Researcher: The target is an antirepressor protein C-terminal domain-containing protein from Vibrionaceae, possibly just one domain of it.

Target sequence: MLKLNPYLTSIIKAMQDGHWFEQCADYRVTHTSFIGSRGFNIKLNHRTVFKLFREGLITYQTIYPYGVKRYVFELTQEGRALNVSNH

Starting minibinder: MVLVEKHKMPHDDYEILVVVFKADDEKEREELRKKYKEKYPDYEFLFDYDEDENELYIFVYRKKPQ

Modeller: Every structure and outcome here comes from prediction, and none from measurement.

Researcher: What does D to H at binder position 12 do?

Modeller: It is predicted to diminish binding. In this loop, D12 hydrogen-bonds to target Y60 and T62, whereas histidine only grazes Y60. Binder E44 also loses its salt bridge to target R28. The missing loop bonds may explain the loss, and D12 stays.

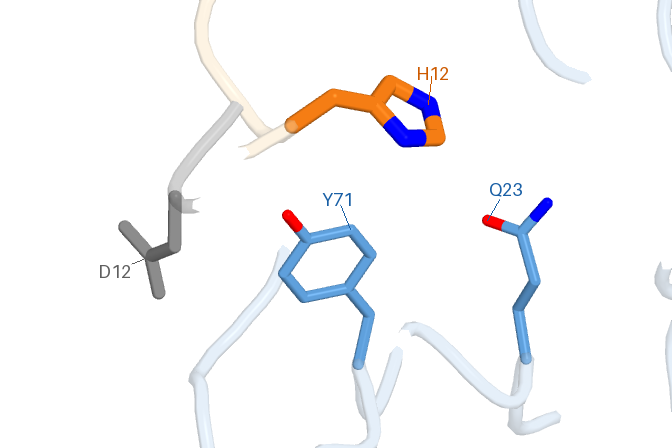
D to H at position 12 near target Q23 and Y71, with the old binder overlaid on the new pose, the old side chain gray, the new orange and target residues blue. Throughout, dashed lines are the polar contacts of just the one model drawn; some don't hold up in repeat predictions, and the text doesn't count them.

Researcher: And D to E at position 48, on the third strand?

Modeller: Predicted affinity rises. Both acids form a salt bridge with target R47, but glutamate also meets N45 and hydrogen-bonds to the H46 side chain and the backbone of H46 and R47. Its extra carbon probably brings the carboxylate within reach of this helix backbone. This becomes the best design so far.

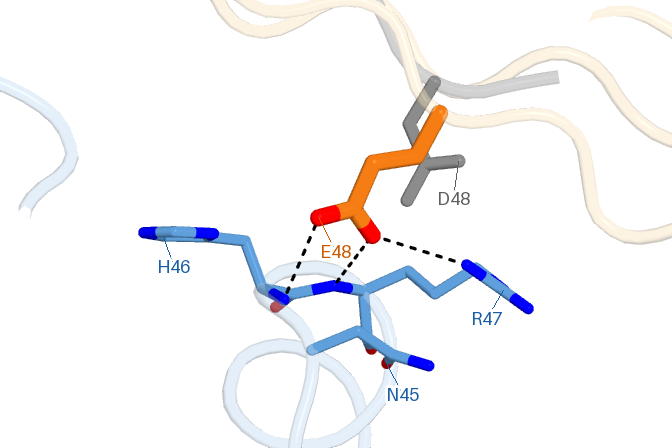
D to E at position 48, with target N45, H46 and R47.

Researcher: What about H to F at loop position 11?

Modeller: Predicted binding hardly changes. Histidine rests against target Y71, and phenylalanine adds Y60 and F73. However, binder E44 loses a hydrogen bond to target T30, so gains and losses may cancel. H11 stays.

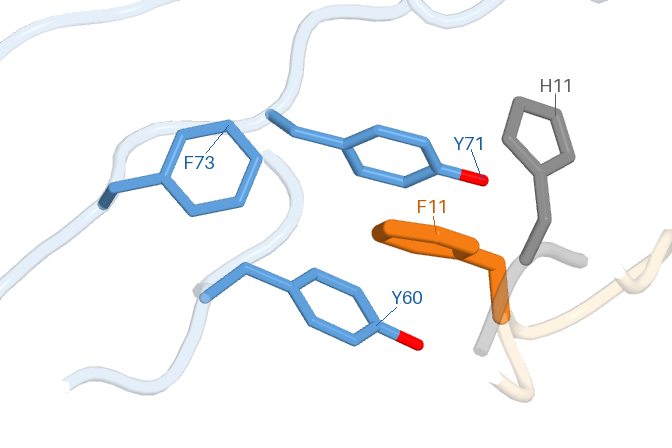
H to F at position 11, with target Y60, Y71 and F73.

Researcher: How does D to N at position 12 fare alongside D to E at position 50?

Modeller: The pair gives a predicted loss. In the best design so far, D12 forms a salt bridge with target K69 and hydrogen bonds with Y60 and Y71. Neutral asparagine keeps only a backbone bond to Y71. On the third strand, E50 preserves the salt bridges to target R47 and K51 but packs less against R47. Position 12 seems the likelier cause, though it isn't isolated. Neither swap is kept.

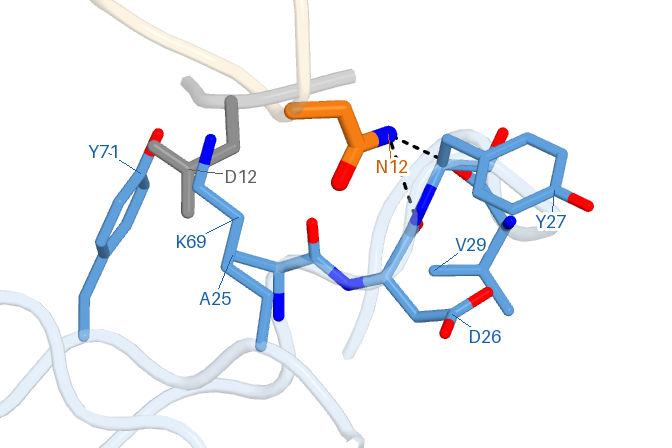
D to N at position 12 near target Y27, K69 and Y71, with the old binder overlaid on the new pose.

Researcher: And D to V at position 13 with K to W at position 63?

Modeller: Predicted affinity falls, so both are dropped. Valine keeps the loop's contact with target Y27 but cannot replace the salt bridge to K69. Tryptophan, on the fourth strand, lies against Y27, which lysine only brushed. That packing may be too little to repay the lost charge pair.

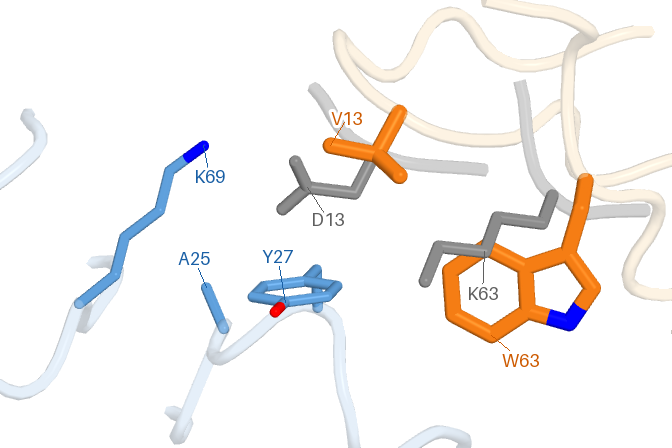
D to V at position 13 and K to W at position 63, with target A25, Y27 and K69.

Researcher: What happens with Y to A at position 14, on the second strand?

Modeller: This candidate is predicted to diminish binding. Tyrosine hydrogen-bonds to the backbone of target Y27 and sits against T30. Alanine makes no lasting contact, presumably because it is too short. Y14 stays.

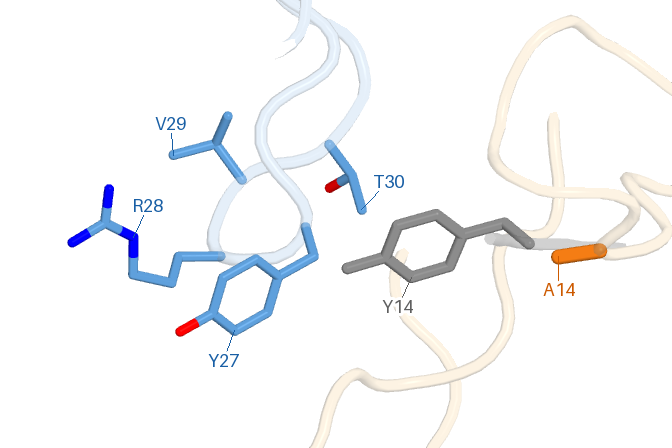
Y to A at position 14, with target Y27, R28, V29 and T30.

Researcher: And E to S at position 48?

Modeller: That brings a predicted loss. Serine can hydrogen-bond to target R47, but the salt bridge, the backbone bonds and the contacts with N45 and H46 disappear. A small polar group apparently cannot stand in for the longer acid, so E48 remains.

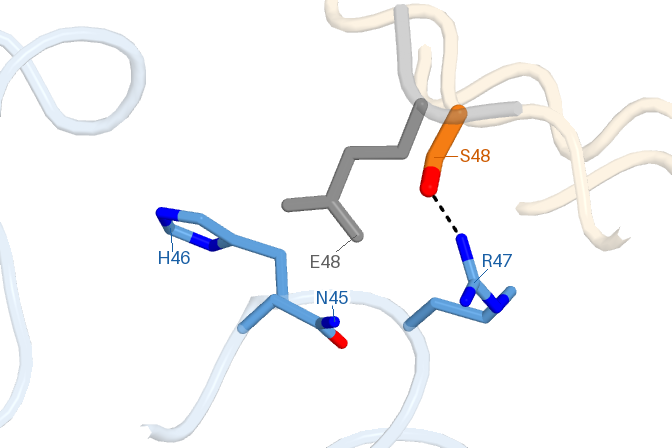
E to S at position 48, with target N45, H46 and R47.

Researcher: What about H to Y at position 7 with Y to Q at position 61?

Modeller: Together they are predicted to boost binding, and both carry forward. On the first strand, Y7 lies against target F50 and R54, as histidine did. On the fourth, Q61 keeps contact with target T30 and gives up H31, while binder D13 gains packing against target K69. These contacts don't clearly explain the gain, and neither swap can take the credit alone.

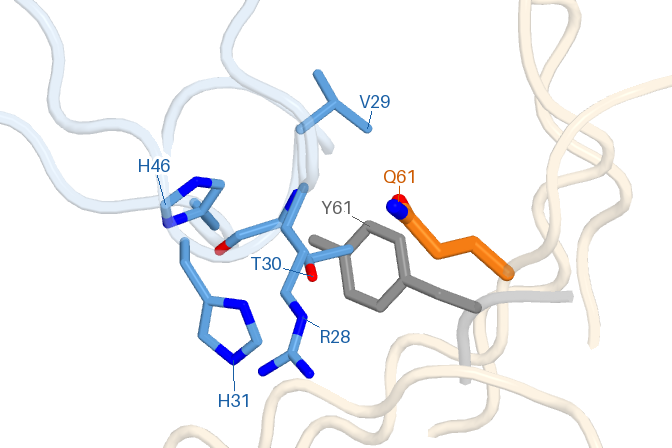
Y to Q at position 61, with target R28, V29, T30, H31 and H46.

Researcher: How about E to Q at position 5 with D to W at position 50?

Modeller: Predicted affinity falls sharply, and both are discarded. Binder E5, on the first strand, had a salt bridge to target R54, and binder D50 had bridges to R47 and K51. The candidate cannot be placed reliably, so its contacts are unknown. Removing acids opposite this basic helix is a plausible cause, as is tryptophan's bulk.

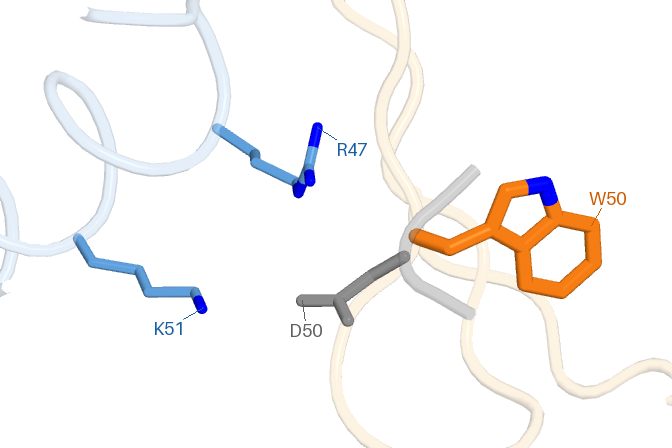
D to W at position 50, overlaid on the earlier design's pose beside target R47 and K51.

Researcher: And E to D at loop position 53?

Modeller: Predicted binding holds level. Glutamate has no consistent partner, and aspartate only skims target K51, suggesting a peripheral position. E53 stays.

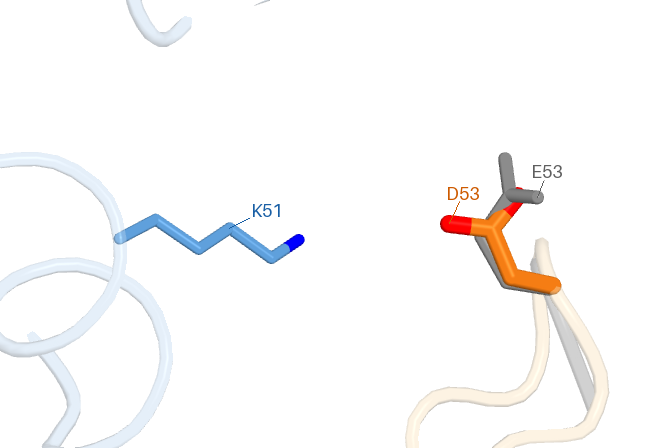
E to D at position 53, with target K51.

Researcher: What comes of Y to W at position 14 with E to A at position 48?

Modeller: A large predicted loss, with no dependable binding arrangement to inspect. Alanine cannot make glutamate's polar bonds to target H46 and R47, and tryptophan may disturb the tyrosine's contacts with target Y27 and V29. Their shares can't be separated, and neither is kept.

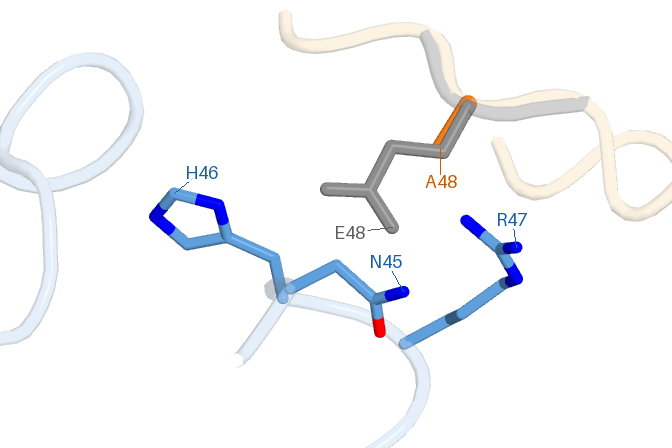
E to A at position 48, overlaid on the earlier design's pose beside target N45, H46 and R47.

Researcher: And H to D at position 11 with E to D at position 44?

Modeller: This pair yields a predicted gain and becomes the best design so far. D11 trades histidine's packing against target Y60 and Y71 for a salt bridge to K69 and a hydrogen bond to Y71. Binder D13 also gains a hydrogen bond to target Y64. On the third strand, D44 still touches target R28 but loses the salt bridge. The loop's new polar bonds may be responsible, though the swaps come together.

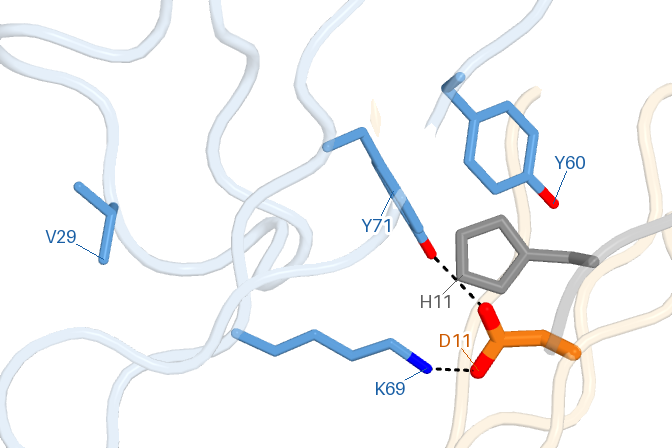
H to D at position 11, with target V29, Y60, K69 and Y71.

Researcher: What does E to R at position 48 do?

Modeller: It is predicted to diminish binding greatly, and the binder's placement becomes uncertain. Arginine would put positive charge beside target R47, and it cannot accept hydrogen bonds from the H46 and R47 backbone as glutamate can. That likely explains the loss. E48 stays.

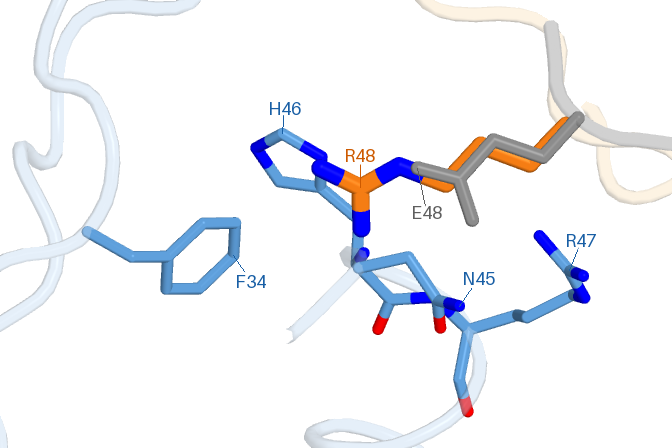
E to R at position 48, overlaid on the earlier design's pose beside target F34, N45, H46 and R47.

Researcher: How about D to H at position 11 with Q to Y at position 61?

Modeller: Predicted affinity falls with these starting residues restored. H11 returns to target Y60 and Y71, giving up the K69 salt bridge. In the best design so far, Q61 hydrogen-bonds to the backbone of target A25 and Y27, whereas tyrosine leans on V29 and T30. Both swaps exchange polar bonds for packing, so either could contribute. D11 and Q61 remain.

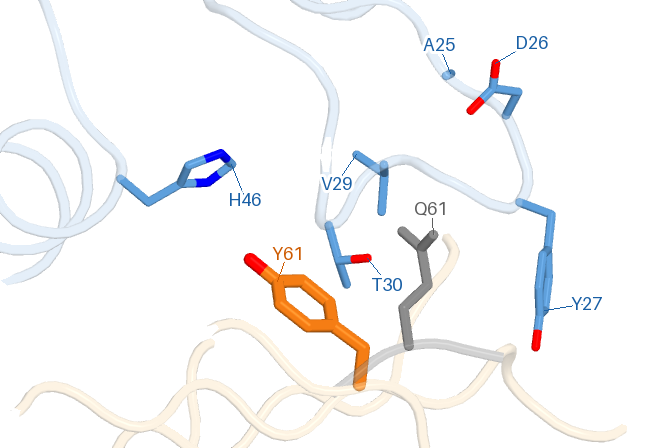
Q to Y at position 61, with target residues including A25, Y27, V29 and T30.

Researcher: And D to E at position 13 with Y to F at position 49?

Modeller: There is little predicted change. E13 retains the hydrogen bond to target Y64 and the salt bridge to K69, suggesting that either acid fits. On the third strand, either ring at position 49 only brushes target R47. Neither swap is adopted.

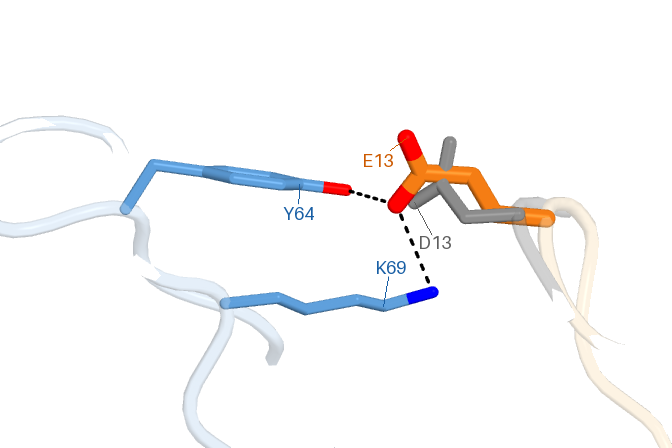
D to E at position 13, with target Y64 and K69.

Researcher: What about E to H at position 5 with D to L at position 11?

Modeller: The result is a predicted loss. H5 still lies against target F50 and R54, but a hydrogen bond replaces the R54 salt bridge. L11 settles against target Y60 and Y71 without the K69 bridge. The binder also shifts, and its D13 loses the bond to target Y64. Losing either acid could matter, and both swaps are dropped.

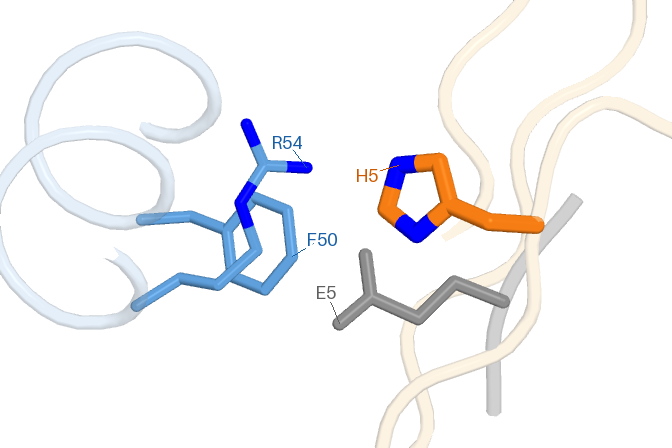
E to H at position 5, with target F50 and R54.

Researcher: And E to D at position 5 with Y to R at position 7?

Modeller: Predicted affinity stays about the same. D5 keeps the salt bridge to target R54 but loses glutamate's packing. R7 touches target F50 and adds contact with R54, although this brings two positive charges close. The effects may offset one another, and neither swap is kept.

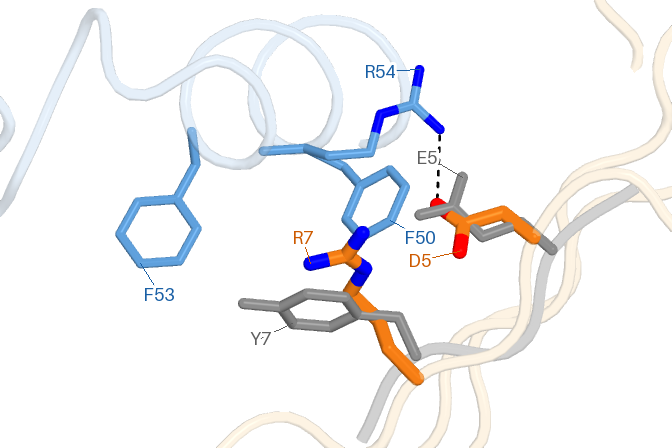
Y to R at position 7 and E to D at position 5, with target F50, F53 and R54.

Researcher: Which design comes out best overall?

Modeller: The one carrying Y7, D11, D44, E48 and Q61. It shows a large predicted gain over the start, and its interface is modelled with confidence.

Final sequence: MVLVEKYKMPDDDYEILVVVFKADDEKEREELRKKYKEKYPDYDFLFEYDEDENELYIFVQRKKPQ

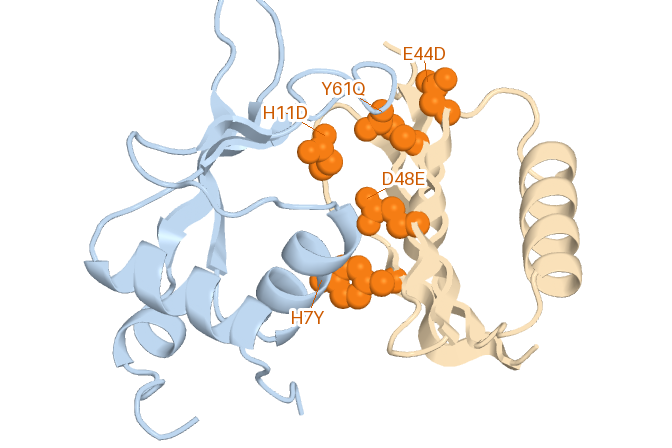
The whole final complex, with the target pale blue, the binder pale orange and side chains that differ from the start as orange spheres.

Researcher: What does this target want from a binder?

Modeller: The predictions favor well-placed acids facing its basic residues. The clearest case is glutamate at binder position 48, which pairs with target R47 and reaches the H46 and R47 backbone. They also favor acids at position 5 for target R54, at position 50 for R47 and K51, and across loop positions 11 to 13 near K69, although much of that evidence comes from paired swaps. Either acid length appears tolerated at positions 5 and 13.

Binder Y14 is favored over alanine and ends up against target A25 and K69, while the amide of binder Q61 bonds to the backbone of target A25 and Y27. Binder Y7, M9, V18, Y57 and F59 form an aromatic and hydrophobic surface against target F50, though only position 7 is varied among them.

The predictions argue against shortening E48 or reversing its charge, and against trading the interface acids for neutral side chains, even ones that offer more packing.